Researcher: What surface does this minibinder cover on its target, a DUF7793 domain-containing protein from Flavobacteriaceae?

Target: MNGIGHTKHAKFWIKNEILHCTYNEIKLLDLATAQSIVRDRLQFQQEVSYPVFCDIRNVMSWEKAARDYLAKNGSVLAKAVAIYDDRHIAEVMSKFYLNKNKPLVPSKLFNNYYEAIEFLNQFL

Starting binder: GKKLRRELKKLVKEVIKEEFGEQYVDDEELIEIILGPLEVLIKEEIKENGLDEDDDIEKLLEMAKEILEEFRIYMWIIAIMYFASKNN

Structure prediction before any mutation:
């Protein structure tokens, strides 16, 4: 990899063994875009699993089909997933994480970058 | 109050049905993941606008519907978190 992988819908890079994914500005993220982002992420990862940091701040809305696709397919080759958003709703929702078990792909919503990275470091 | 929470829970169950399916509408853990943040945001609206839980309940329920539409941005995240915990 040559540092940053720029694709049509997202930027990818690896820093300290964590895959960073920042979605580009997208007014409505549709199914085709979700499929493209996942395909591009997997190509960037070259079959290596990483903890994944996913910055969604630039996406305004999501088509239901895209949400369903990401729920089923978004964690492939991920050791854990931290979703980052700074909207107030995300701040409030991030406090209601109820994971009593140790799932194969732990996933959590964050409104603070350092907390997201701290969470992901547990899975290196 | 009790009346507001009951009505908010009904709205949350409809969103669960639409996003995840009928089989999850009585899943209390999933309900609480969505209802908890909704109650926090509604309490903020009550405080900021000087509203009353009983006298303004229709207005509060309309606000809750708008908030729940914004929640849909995050429903796939909840699905990932929740279904992963169910597979243990």
């Amino acid at each position: 990899m040559n540092g940053i992988g720029h694709t049509k819908h997202a930027k990818f890079w690896i820093k300290n063994e964590i895959l960073h994914c920042t979605y580009n500005e997208i007014k409505l993220l549709d199914l085709a875009t979700a499929q493209s982002i996942v395909r591009d992420r997997l190509q960037f990862q070259q079959e290596v699993s990483y903890p994944v940091f996913c910055d969604i701040r630039n996406v305004m809305s999501w088509e239901k089909a895209a949400r369903d696709y990401l729920a089923k397919n978004g964690s492939v080759l991920a050791k854990a997933v931290a979703i980052y958003d700074d909207r107030h709703i995300a701040e409030v929702m991030s406090k209601f994480y109820l994971n009593k078990n140790k799932p194969l792909v732990p996933s959590k919503l964050f409104n603070n970058y350092y907390e997201a990275i701290e969470f992901l470091n547990q899975f290196l | 109050g009790k009346k507001l929470r009951r009505e908010l829970k009904k709205l949350v169950k409809e969103v669960i049905k639409e996003e995840f399916g009928e089989q999850y509408v009585d899943d209390e853990e999933l309900i609480e993941i969505i209802l908890g943040p909704l109650e926090v945001l509604i309490k903020e609206e009550i405080k900021e606008n000087g509203l009353d839980e009983d006298d303004d309940i229709e207005k509060l329920l309309e606000m809750a519907k708008e908030i729940l539409e914004e929640f849909r941005i995050y429903m796939w995240i909840i699905a990932i978190m929740y279904f992963a915990s169910k597979n243990n």

Modeller: It covers a patch of helices, strands and loops, with nonpolar side chains among charged ones, mainly using its own second and third helices. All structures and binding changes here are computed rather than measured.

Researcher: In the model, does the binder mutation I80M tighten or loosen the complex?

Modeller: It tightens the modelled complex and becomes the running best. On binder helix 3, isoleucine rests against target A71. Methionine keeps that contact and reaches the target's strand residues V81 and S107, so its longer, flexible chain probably fills the space better.

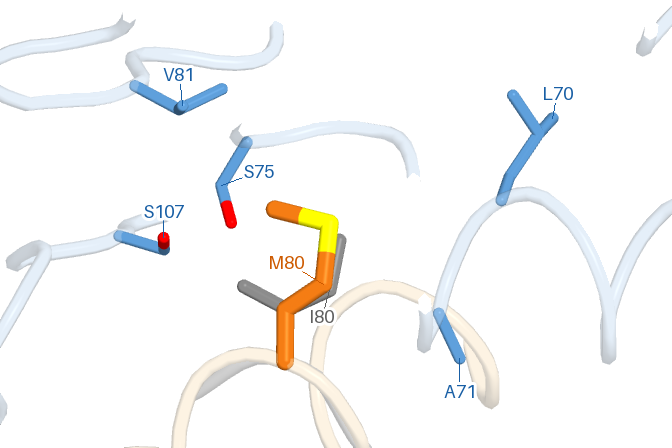
I80M near target A71, V81 and S107, with the old side chain gray, the new one orange and target residues blue. Here and below, any dashes link polar atoms that lie close in one sampled model; only those that persist from model to model count as bonds in the text.

Researcher: How does S85A compare with the running best in affinity?

Modeller: Its predicted affinity matches closely, so serine stays. Late in helix 3, both side chains only graze the target loop around N101 and P103, suggesting the hydroxyl contributes little.

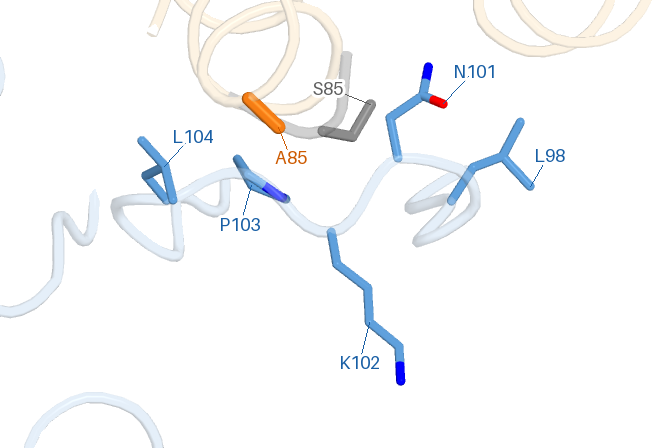
S85A beside target N101, K102, P103 and L104.

Researcher: Does E19F strengthen or weaken the complex?

Modeller: It is predicted to weaken it greatly and is dropped. The helix 1 glutamate forms a salt bridge with target R67, whereas phenylalanine merely lies against that arginine. Losing the charge pair apparently outweighs any relief from repulsion by target D68.

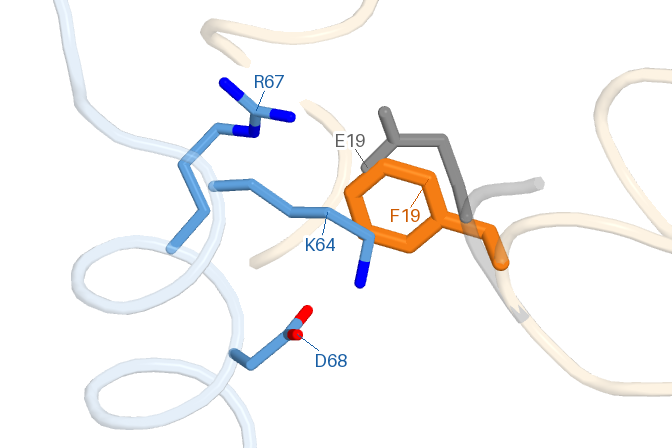
E19F with target K64, R67 and D68.

Researcher: Tell me what E70F does to affinity.

Modeller: It lowers predicted affinity, so glutamate remains. Either residue at this helix 3 position touches target I89, and the contacts do not explain the decline.

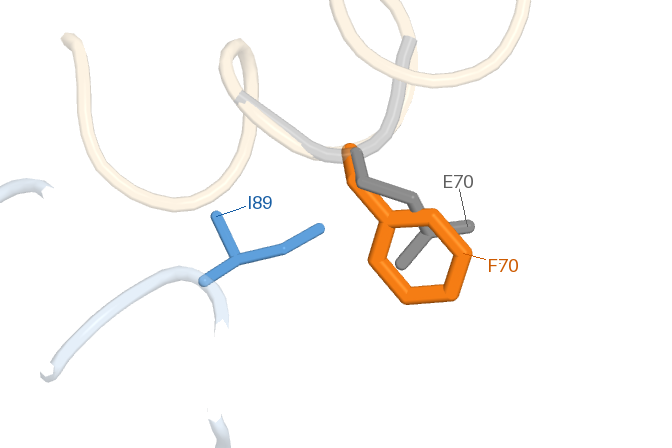
E70F next to target I89.

Researcher: Does M81N make the modelled complex tighter or looser?

Modeller: Tighter in the model, and it joins I80M in the running best. On helix 3, methionine contacts target Y97 and S107. Asparagine sits against target L98, P103 and S107, and hydrogen bonds to the S107 backbone. A short amide plausibly suits this spot because the target's main chain offers a polar partner.

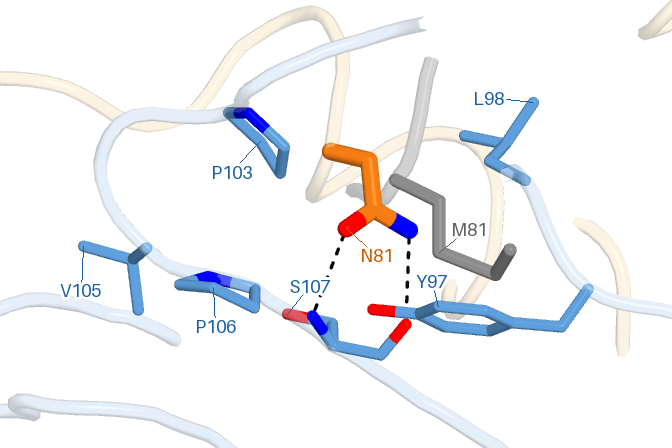
M81N among target Y97, L98, P103 and S107.

Researcher: How does F71P/N81S measure up against the running best?

Modeller: It falls far short in predicted affinity, and neither mutation is kept. At binder position 71, proline retains phenylalanine's contact with target I89 but loses M93, and it may distort helix 3. Serine at 81 scarcely reaches target S107 and lacks the backbone hydrogen bond. Binder E29 also loses its hold on the target loop from L98 to K100. Either mutation, or both, could be responsible.

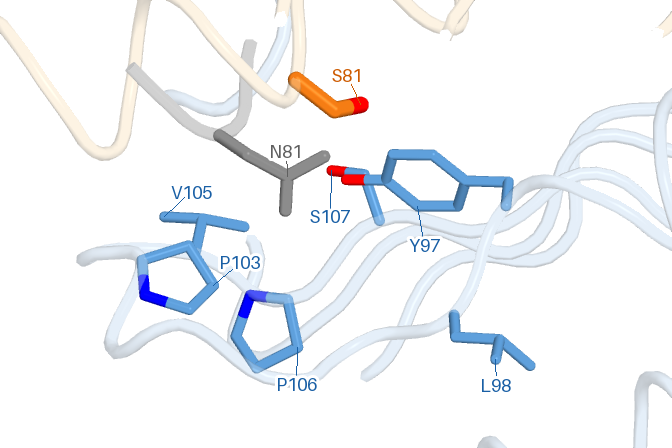
N81S with target Y97, L98, P103 and S107.

Researcher: Is the complex stronger or weaker with R72E/K86F?

Modeller: Weaker, by prediction, so the pair is set aside. Both lie on helix 3. Position 72 keeps its backbone hydrogen bond to target R67, and glutamate also leans against that residue. Lysine at 86 touches target L104, while phenylalanine finds no lasting partner. This variant cannot separate their effects.

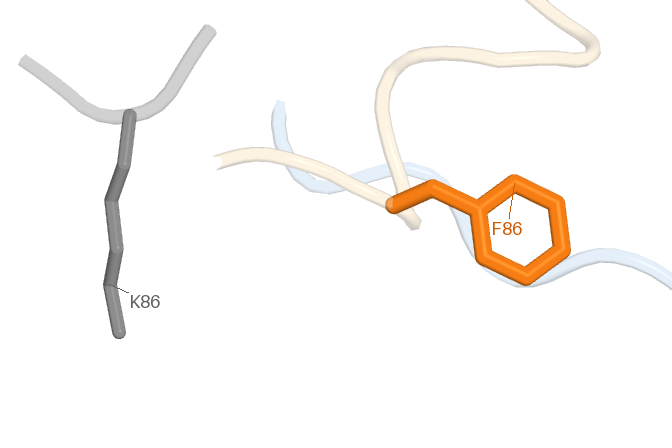
K86F, with the old binder overlaid on the new pose and no target residue near enough to draw.

Researcher: What does W76F do to affinity?

Modeller: It lowers computed affinity, so tryptophan stays. Both rings sit in the middle of helix 3 against target W62, R67, L70 and I83, but the smaller one probably fills this largely hydrophobic site less completely. Farther along, binder N81 also loses contact with target L98.

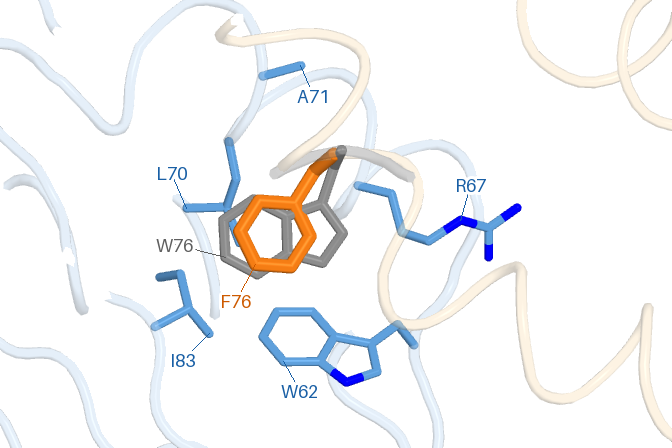
W76F amid target W62, R67, L70 and I83.

Researcher: Does I77R tighten or loosen the modelled complex?

Modeller: It loosens the modelled complex sharply and is discarded. The helix 3 isoleucine lies against target strand residues I83, S107, K108 and L109. Arginine keeps all but S107, so the likely cost is placing a positive charge between hydrophobic side chains and beside a lysine.

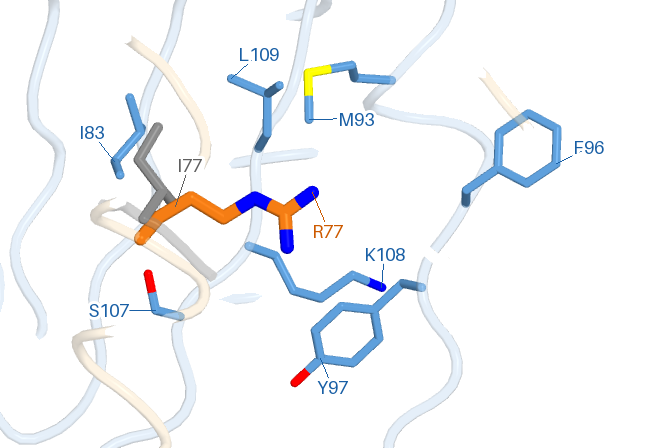
I77R near target I83, S107, K108 and L109.

Researcher: How does F71M/I73N compare with the running best?

Modeller: It outperforms it in predicted affinity, and both helix 3 mutations carry forward. Methionine at 71 keeps phenylalanine's contact with target M93 but gives up I89. At 73, isoleucine touches target W62, whereas asparagine also meets target S61 and hydrogen bonds to the W62 backbone. That bond is a plausible contributor, though neither mutation is tested alone.

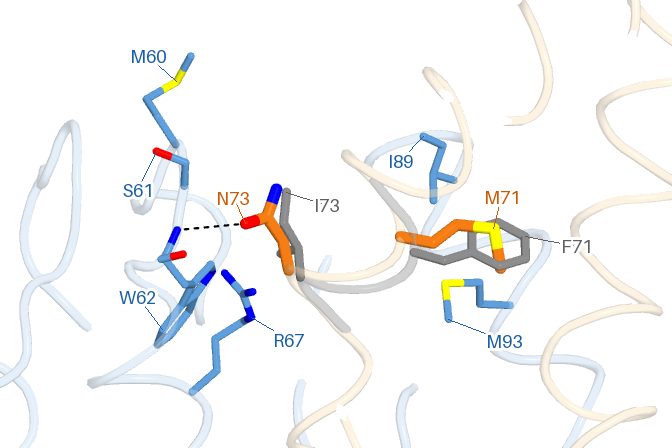
F71M and I73N with target S61, W62, I89 and M93.

Researcher: Does R72E by itself strengthen or weaken the complex?

Modeller: Neither, in the prediction, so arginine stays. The backbone hydrogen bond to target R67 persists, and a close pairing of like charges becomes a salt bridge. The contacts leave the lack of benefit unexplained. The result points toward K86F as the liability in R72E/K86F, although the surrounding sequence now differs.

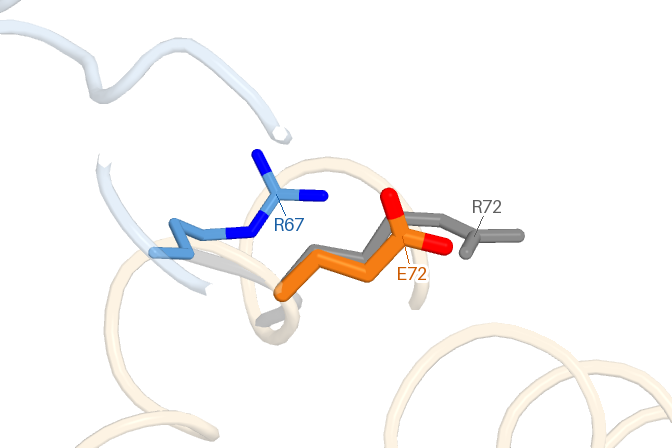
R72E beside target R67.

Researcher: Tell me how E44S affects affinity.

Modeller: Predicted affinity is essentially unchanged, and glutamate is retained. From helix 2, it rests against target H88 and hydrogen bonds to it, while serine makes no stable contact. That interaction seems dispensable, perhaps because water can replace it.

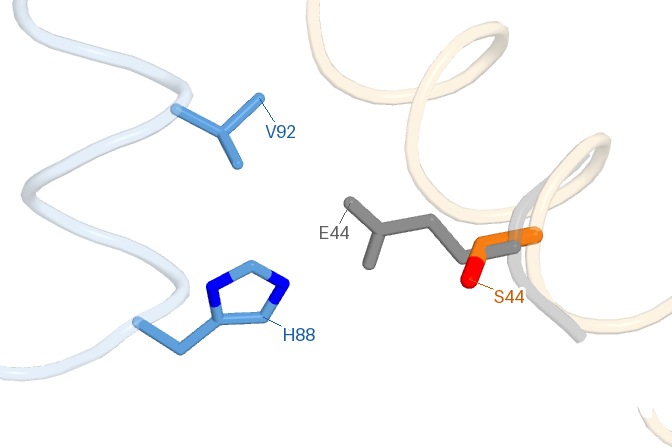
E44S near target H88 and V92.

Researcher: In the model, does Y82F tighten or loosen the complex?

Modeller: Neither; the modelled complex is about as tight, so tyrosine stays. Either ring reaches from helix 3 to target L98, which suggests the hydroxyl adds little.

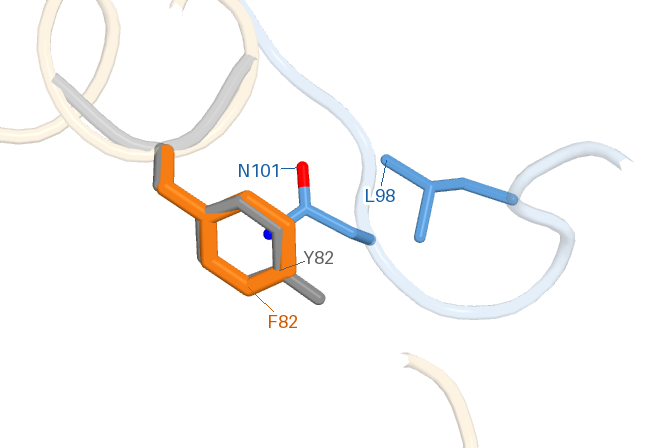
Y82F with target L98 and N101.

Researcher: Where does I77Y stand relative to the running best?

Modeller: About level in predicted affinity, so isoleucine remains. Tyrosine preserves the contacts with target I83, K108 and L109 and adds a backbone hydrogen bond with target S107. Since a large aromatic is tolerated, arginine's problem here is more likely charge than size.

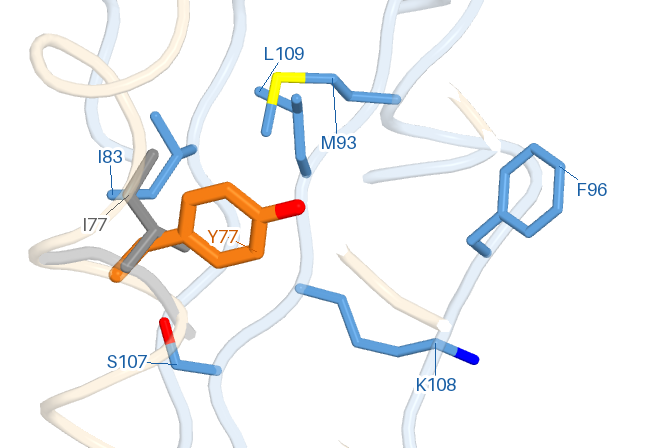
I77Y among target I83, S107, K108 and L109.

Researcher: Does I31V/D55S strengthen or weaken the complex?

Modeller: It is predicted to do neither and is not adopted. Binder position 31 is in helix 2 and position 55 is in a loop. Neither consistently touches the target before or after mutation, which fits the outcome.

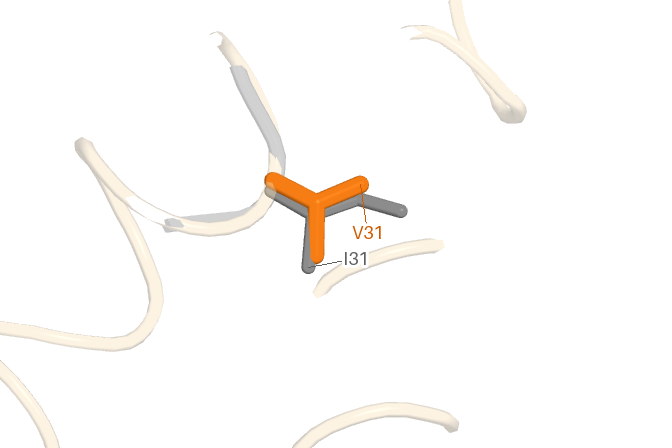
I31V, with no target residue close enough to show.

Researcher: What does S85M do to affinity?

Modeller: It leaves computed affinity about the same, so serine stays. Serine only brushes target L104, and methionine makes no persistent contact. Together with S85A, this suggests the side chain here matters little.

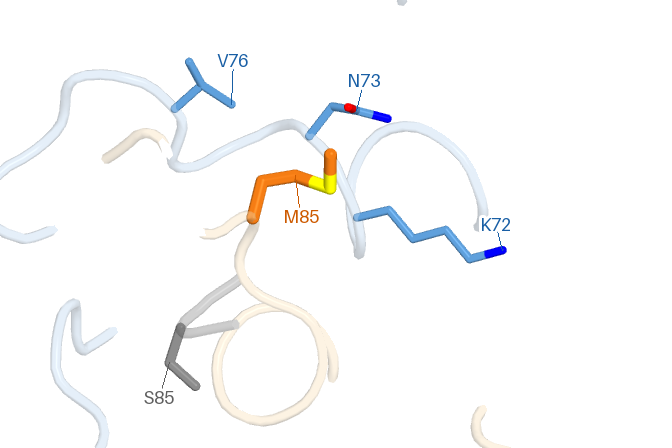
S85M with target K72, N73 and V76, the old binder overlaid on the new pose.

Researcher: Which design ranks best overall?

Modeller: The one carrying F71M/I73N/I80M/M81N. Its predicted binding is far better than the starting design's, and its interface is modelled with confidence.

Its sequence: GKKLRRELKKLVKEVIKEEFGEQYVDDEELIEIILGPLEVLIKEEIKENGLDEDDDIEKLLEMAKEILEEMRNYMWIIAMNYFASKNN

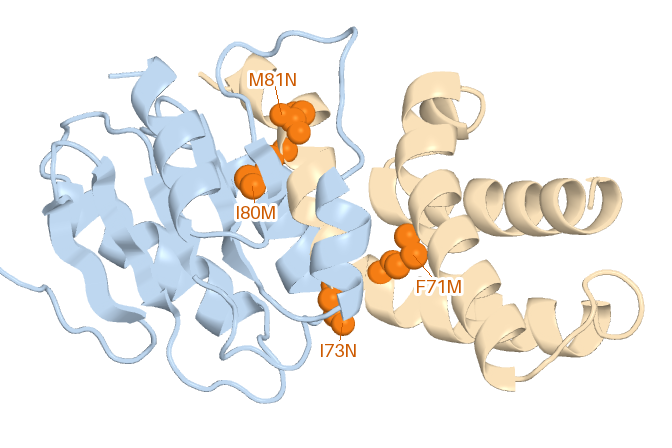
The whole final complex, with the target pale blue, the binder pale orange and the F71M/I73N/I80M/M81N side chains as orange spheres.

Researcher: What does this target want from a binder?

Modeller: The predictions favor a hydrophobic face on binder helix 3: tryptophan at 76 against target W62, L70 and I83, an uncharged isoleucine or tyrosine at 77 over the strands, and methionine at 80 between target A71 and S107. Binder Y74 also makes broad contact and hydrogen bonds to target D85, although no variant tests it.

Around that core, they favor polar groups with specific partners. Binder N81 bonds to the backbone of target S107, and binder E19 pairs with target R67. Binder N73 bonds to the backbone of target W62, with its benefit seen only alongside binder M71. Binder positions 31, 44, 55, 72, 82 and 85 appear tolerant of the substitutions tried.

The predictions argue against arginine at 77, a smaller ring at 76, and phenylalanine at 19, 70 or possibly 86. They also strongly disfavor proline at 71 combined with serine at 81.